Designing a nanobody against a T9SS C-terminal target domain-containing protein

A leucine in a loop of the target is the landmark of this site, offering a hydrophobic side chain beside strands that carry aromatic and charged residues. The target is a T9SS C-terminal target domain-containing protein from Ignavibacteriota, possibly just one domain of it, and the binder is a nanobody. All structures and effects on binding here are predictions and may be mistaken.

Target sequence: MKLLVKYDPVENNDFSIIPKIFSLSQNYPNPFNPTTKIKYSLPIDARVNLIIYDILGREVKRLVSDEIIKAGNHTVEFNGTNLASGVYFYRLETDKFTDTKKMVLVK

Starting nanobody: EVQLVESGGGLVQAGGSLRLFCAASGFTSERDVDAWLRQAPGKRREWVALIMYDGWREYADSVKDRFTISRDNAKNTVSLQMNSLKPEDTAIYFCARTDSSDQALWGQGTQVTVSS

Modelled complex:
């Protein structure tokens, strides 16, 4: 248990201020109760939607709603306090990149 | 009024295949999201698969790599190809459609029975 405990490579990104690709990461924690964090990366400024859907495809929350977001790495917190336990999807949409991930709310 | 009607259910031996169809009558939108769910006797209704309005597909872990959801917009149908069936897949299968108004419509269900 050395000095490396104080050094978090995920938070220390000295080689890339602007990510090279679009990405949507798996939420953490997962399963979650009642909060989780969703990370995404933009290599260019983009118009972003980040929307939570239930298992029927109904929108339950818009975390980012049709906003111009600067290139970079982004983290959004999601709070599922008012939702039932179960599977949900989060979907990142831009004009050049779309991705969807599953997450599990356990209360 | 829009209705969903499932078909293709039946009795099949374990290891076999079945294809379910869900026919939607009336309205379609560009933002329809379709899902299959199932309910075994004495169990809660369980999500099986989803196809988003742009064709993105998601599956429950229990059926991944065995089941395939597809949509034919010209025929206004959704299908579920079920391969390598197990007795645990025995259930009533329901299709559901959510349109741009976030209203979910349900079919009446079709029975699938997998015998060992």

Numbering runs sequentially along each chain, without an antibody scheme. At the start, binder Leu37 and Trp106 rest against that leucine, target Leu56, while the binder's CDR2 loop reaches across target Tyr53, Phe89 and Arg91. Each round makes a mutation in the reference, meaning the best design so far.

1. What does E58K do to a CDR2 glutamate? The variant is far inferior to the starting design by the score. Binder Glu58 lies against target Phe89, but with lysine the nanobody has no reliable modelled placement. Target Lys102 is nearby, so repulsion between positive charges is a plausible cause.

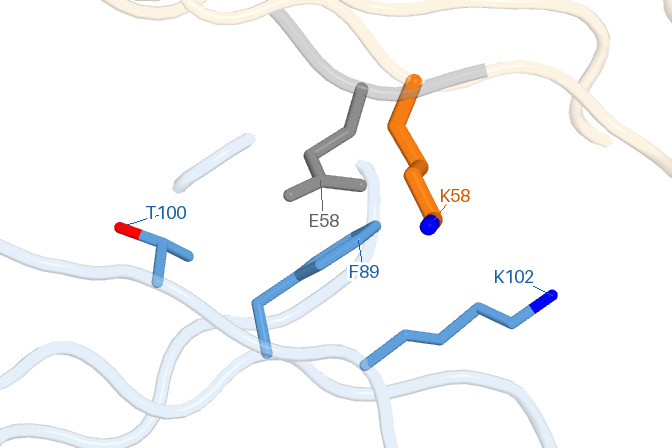
E58K beside target Phe89, Thr100 and Lys102, with the old side chain gray, the new one orange and target residues blue. Each close-up shows one of several predicted models, with close polar atoms joined by dashes; a bond that most other predictions lack is treated as absent in the text.

2. How does D54G, which removes a CDR2 side chain, compare? By the score it is far inferior. Binder Asp54 forms a salt bridge with target Arg91, and the glycine variant yields no dependable complex. Losing the charge pair probably matters, though glycine may also loosen the loop.

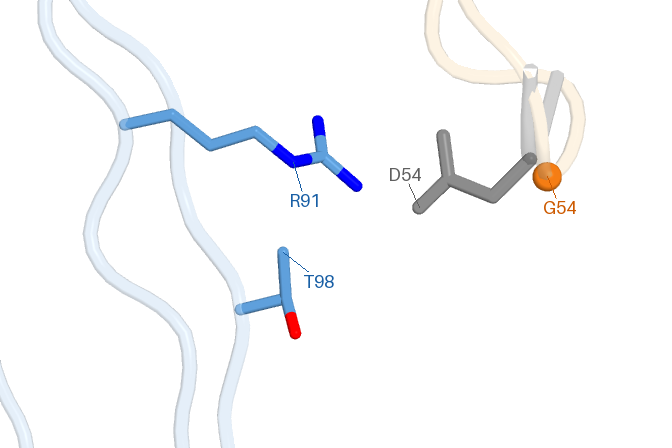
D54G with target Arg91 and Thr98.

3. What follows from A104V in CDR3? This mutation is superior by the score and enters the reference. Binder Ala104 only grazes target Leu56, whereas valine sits against both Leu56 and Arg58, suggesting that its extra methyl groups fill spare room. Elsewhere, binder Trp56 meets target Phe89, and target Lys102 gains a salt bridge with binder Glu58 while losing touch with binder Trp47.

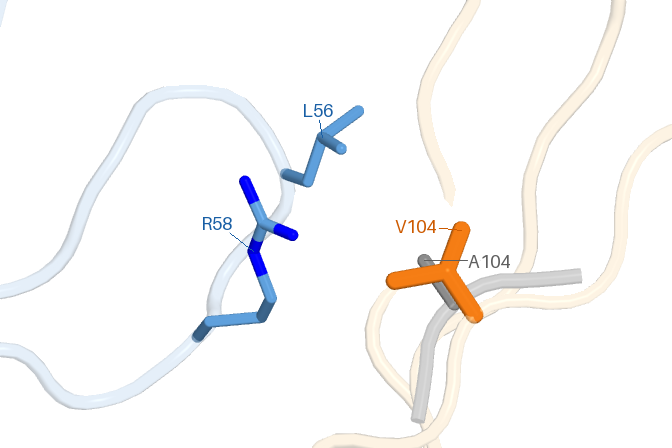
A104V with target Leu56 and Arg58.

4. How does D54E, with the same charge on a longer side chain, fare? It is inferior by the score. Both acids form the salt bridge with target Arg91, so the contacts do not explain the difference. The shorter aspartate may hold the pair with less loss of flexibility.

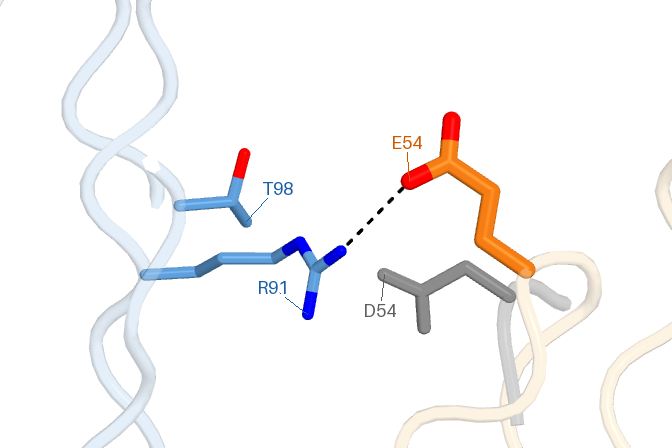
D54E near target Arg91 and Thr98.

5. What happens with A96W at the base of CDR3? The score rates it far inferior. Binder Ala96 just brushes target Leu56, and the tryptophan variant cannot be placed with confidence. The large ring probably lacks room, since sparse contact need not imply an empty pocket.

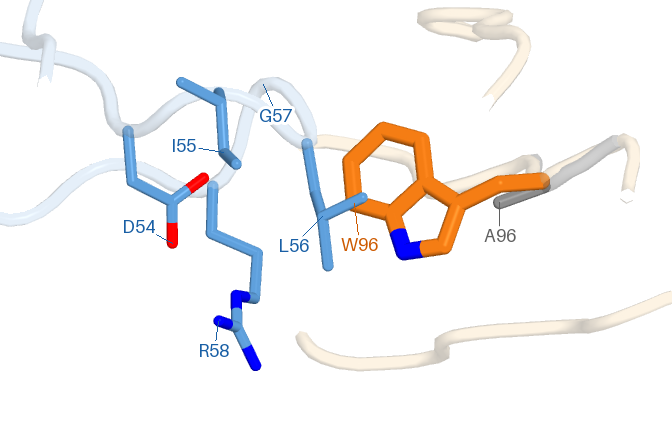
A96W laid onto the earlier design's pose, with the target loop from Asp54 to Arg58.

6. Where does T98L, in CDR3, stand against the reference? It comes out far inferior by the score. Binder Thr98 hydrogen-bonds to the backbone of target Leu56 and leans on target Arg58, while the leucine variant has no convincing bound arrangement. The missing hydroxyl, the added bulk or both could be responsible.

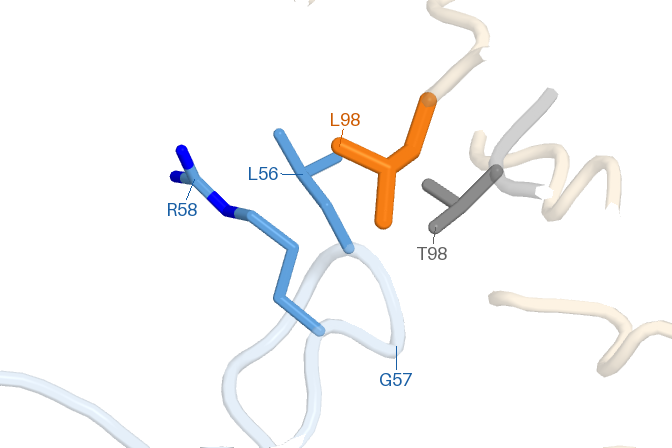
T98L with target Leu56, Gly57 and Arg58.

7. What about T98R, which puts a long, charged side chain there? Arginine is far inferior by the score. It keeps the hydrogen bond to the target Leu56 backbone and adds a salt bridge with target Asp54, but brings its positive charge close to target Arg58. Binder Leu37 and Leu50 also lose contacts with that loop, and binder Tyr53 loses its hydrogen bond to target Arg91. Repulsion and displacement seem to outweigh the new bridge.

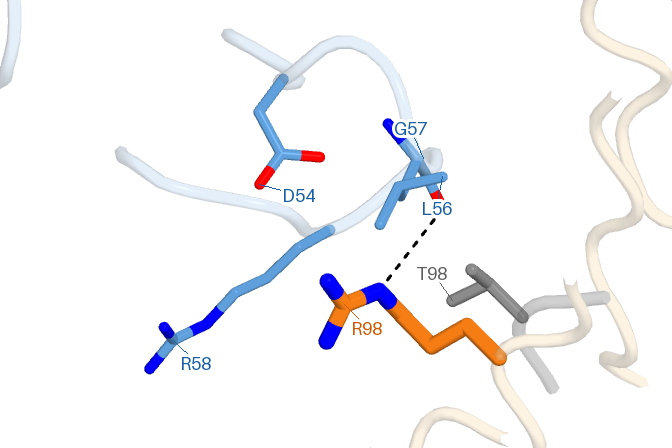
T98R with target Asp54, Leu56, Gly57 and Arg58.

8. What is the effect of Y53K in CDR2? The result is inferior by the score. Binder Tyr53 hydrogen-bonds to target Arg91 and Glu93, while lysine finds no lasting partner on the target. Although lysine could in principle pair with Glu93, the neighbouring arginine may discourage it. A tyrosine hydroxyl can serve both, because it donates and accepts hydrogen bonds.

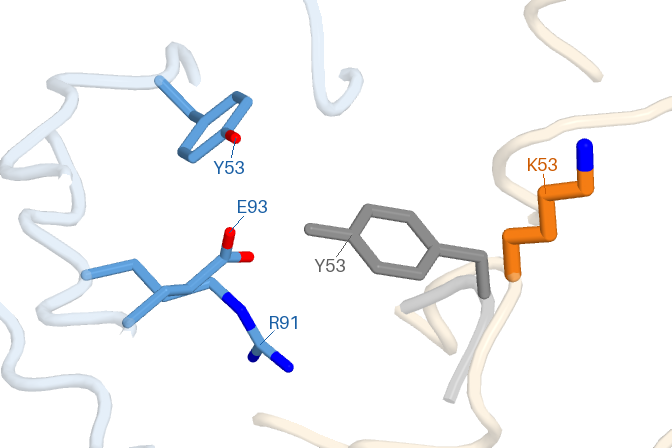
Y53K facing target Tyr53, Arg91 and Glu93.

9. How does W56Q, exchanging a CDR2 ring for an amide, turn out? By the score, glutamine is far inferior. Binder Trp56 covers target Phe89 and Thr100. Glutamine hydrogen-bonds to target Arg91, Asp99 and Thr100 but gives up Phe89, and the salt bridge from binder Glu58 to target Lys102 disappears. The new bonds must compete with water and apparently cannot replace the aromatic packing.

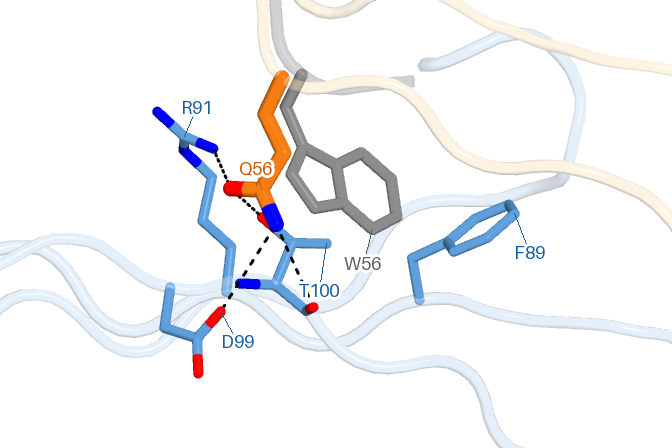
W56Q with target Phe89, Arg91, Asp99 and Thr100.

10. What does T98K bring to CDR3? It makes the design far inferior by the score. Lysine lies along target Gly57 and Arg58 without threonine's hydrogen bond to the Leu56 backbone. Binder Leu37 also parts from target Leu56, and binder Trp56 from target Phe89, which suggests that the long side chain disturbs the wider fit.

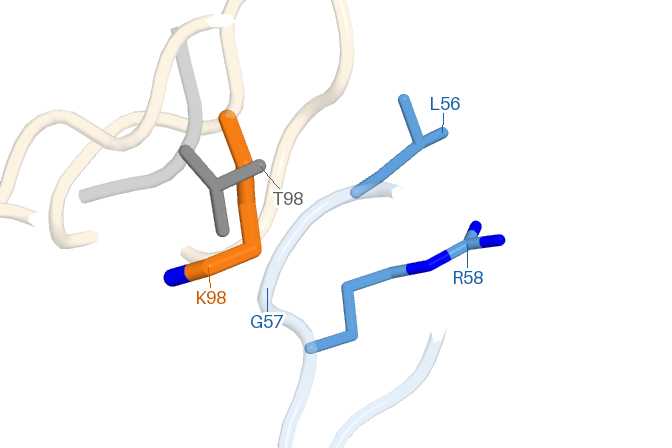
T98K beside target Leu56, Gly57 and Arg58.

11. How does the aromatic mutation T98F compare? Phenylalanine proves far inferior by the score. Its side chain cannot make threonine's hydrogen bond to target Leu56, and no trustworthy complex emerges. Every replacement tried here is larger than threonine, and arginine loses despite keeping that bond, so limited space is a reasonable shared explanation.

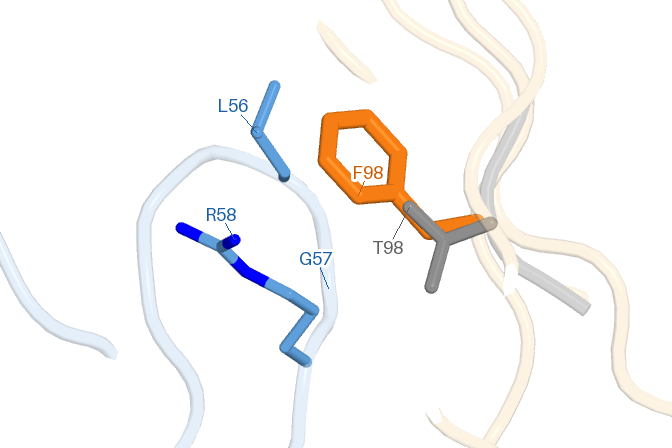
T98F laid onto the earlier design's pose, with target Leu56, Gly57 and Arg58.

12. What comes of L50Y at the beginning of CDR2? The variant ranks far inferior by the score. In the reference, binder Leu50 nestles among target Ile55, Leu56 and Phe89, but with tyrosine the nanobody's position is uncertain. This hydrophobic cluster probably has trouble accommodating a larger, rigid side chain with a polar tip.

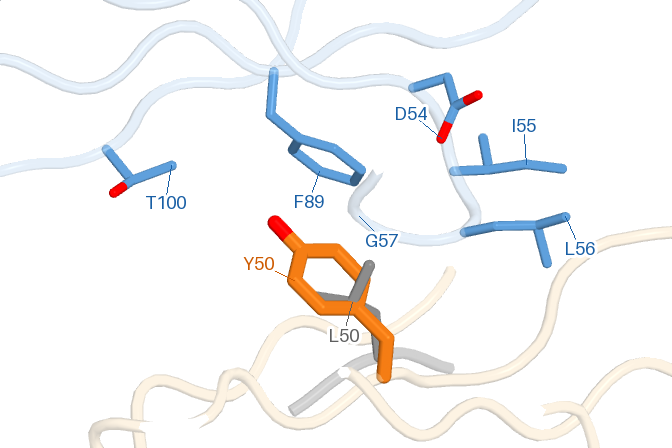
L50Y with target residues including Ile55, Leu56 and Phe89.

13. What happens when D102N removes a charge from CDR3? The design is superior by the score and becomes the reference, retaining A104V. Like aspartate, binder Asn102 touches target Arg58 and hydrogen-bonds to the backbone of target Glu59. Binder Thr98 also gains contact with target Gly57. The aspartate lies near the negative charge of Glu59 in the starting model, so a neutral amide may ease repulsion while preserving the bond.

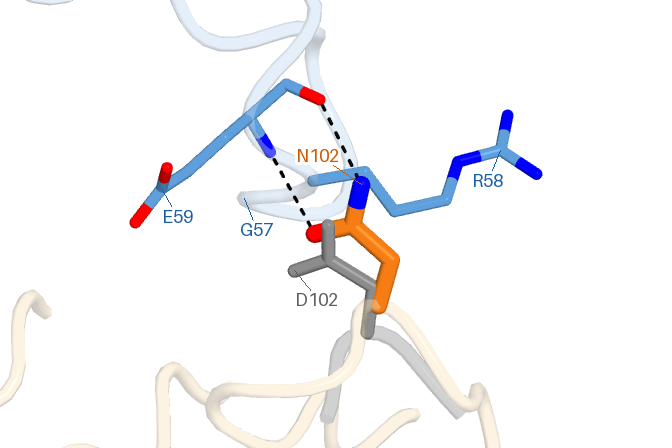
D102N with target Gly57, Arg58 and Glu59.

14. How does E58N fare in CDR2? Asparagine is superior by the score and is carried forward. It stays against target Phe89 and replaces the salt bridge to target Lys102 with a hydrogen bond, while binder Trp47 gains a hydrogen bond to the target Ile55 backbone. The shorter side chain may allow closer seating without the positive charge introduced in round 1.

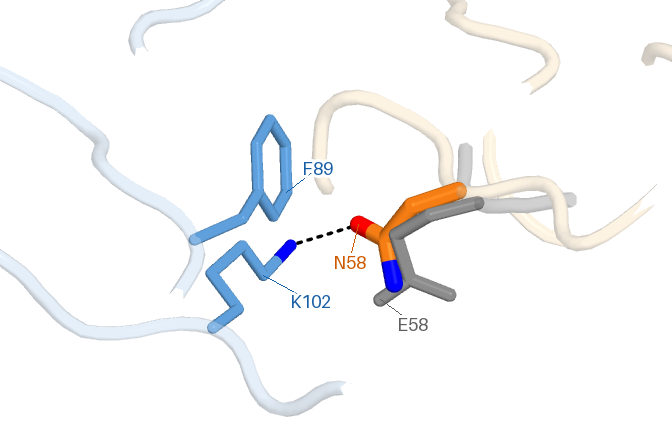
E58N with target Phe89 and Lys102.

15. What does V33T do in CDR1? It is about level by the score, so the reference keeps valine. Both side chains rest on target Gly57, with some packing changes elsewhere. Their similar branched shapes suggest that size matters more than polarity here.

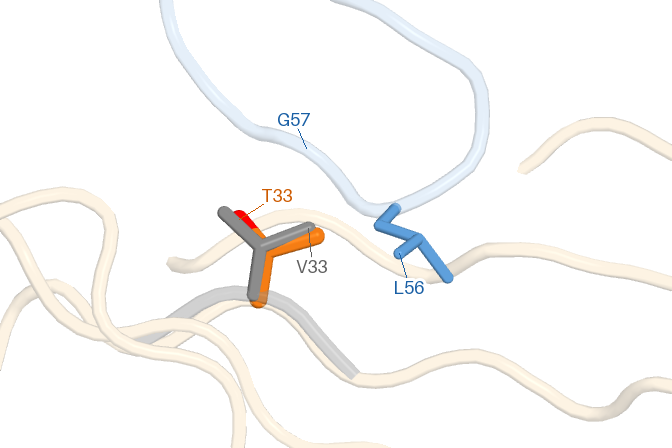
V33T with target Leu56 and Gly57.

16. Where does V33Y, at the same position, rank? Tyrosine is inferior by the score. It keeps the contact with target Gly57 and adds packing and a hydrogen bond with target Tyr53. However, binder Leu50 no longer packs against target Ile55, nor binder Tyr53 against target Arg91. The ring may crowd its neighbours, though these contact changes alone do not settle the cause.

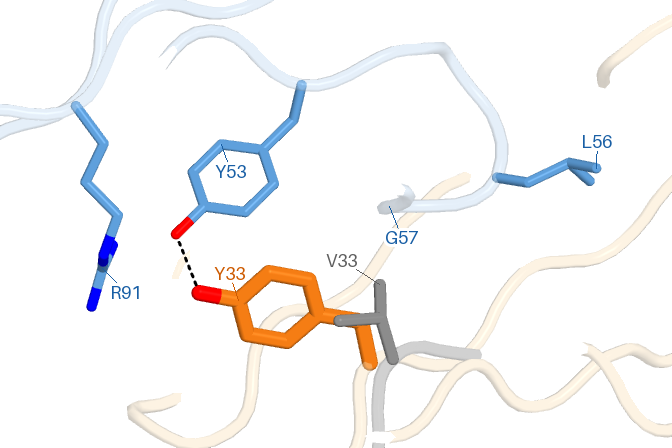
V33Y with target Tyr53, Leu56, Gly57 and Arg91.

17. What results from M52F in CDR2? By the score it is superior, and it joins the reference. Phenylalanine meets target Tyr53 and Arg91, just as methionine does. Elsewhere, binder Asn102 gains packing with target Glu59, and binder Leu50 loses target Ile55. The contacts give no clear explanation, but a flat ring may fit the tyrosine and arginine more snugly than a flexible chain.

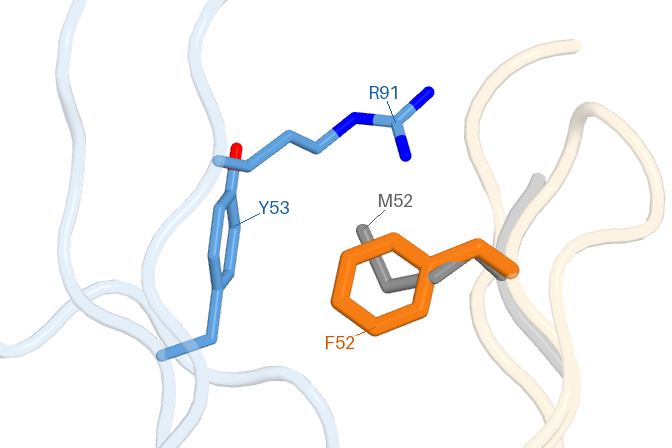
M52F with target Tyr53 and Arg91.

The best design overall is M52F+E58N+D102N+A104V. It is far superior to the start by the score, and its interface is predicted with confidence.

Final nanobody: EVQLVESGGGLVQAGGSLRLFCAASGFTSERDVDAWLRQAPGKRREWVALIFYDGWRNYADSVKDRFTISRDNAKNTVSLQMNSLKPEDTAIYFCARTDSSNQVLWGQGTQVTVSS

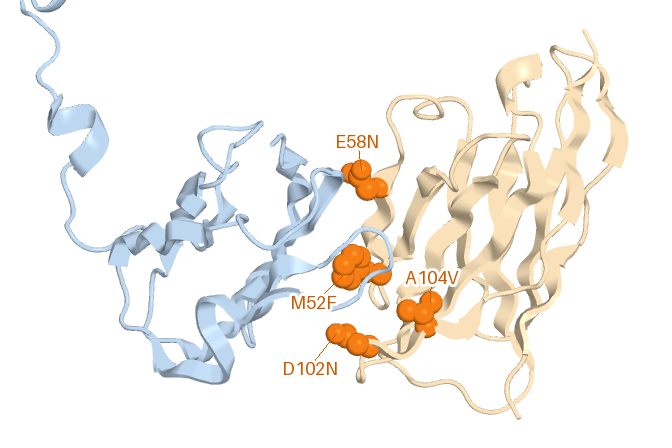
The whole final complex, with the target pale blue, the binder pale orange and side chains that differ from the start as orange spheres.

Around the target's Leu56 loop, the predictions favor a close hydrophobic fit from binder Leu37, Trp47, Val104 and Trp106. They also favor compact polar residues that bond to the loop's backbone, namely threonine at binder position 98 and neutral asparagine at 102. A small branched residue, valine or threonine, suits binder position 33.

Across the strands, the predictions favor binder Leu50, Trp56 and Asn58 against target Phe89, with the asparagine also bonding to target Lys102. Target Arg91 is best served by an aromatic ring at binder position 52, tyrosine at 53 and aspartate at 54. Binder Arg31 pairs with target Glu93 in the final model, although no round tests it.

On the binder, the predictions disfavor bulky replacements at 33, 50, 96 and 98, positive charge at 53, 58 and 98, removing or lengthening the acid at 54, and trading the ring at 56 for an amide. Extra hydrogen bonds or salt bridges do not ensure stronger predicted binding when existing packing is lost.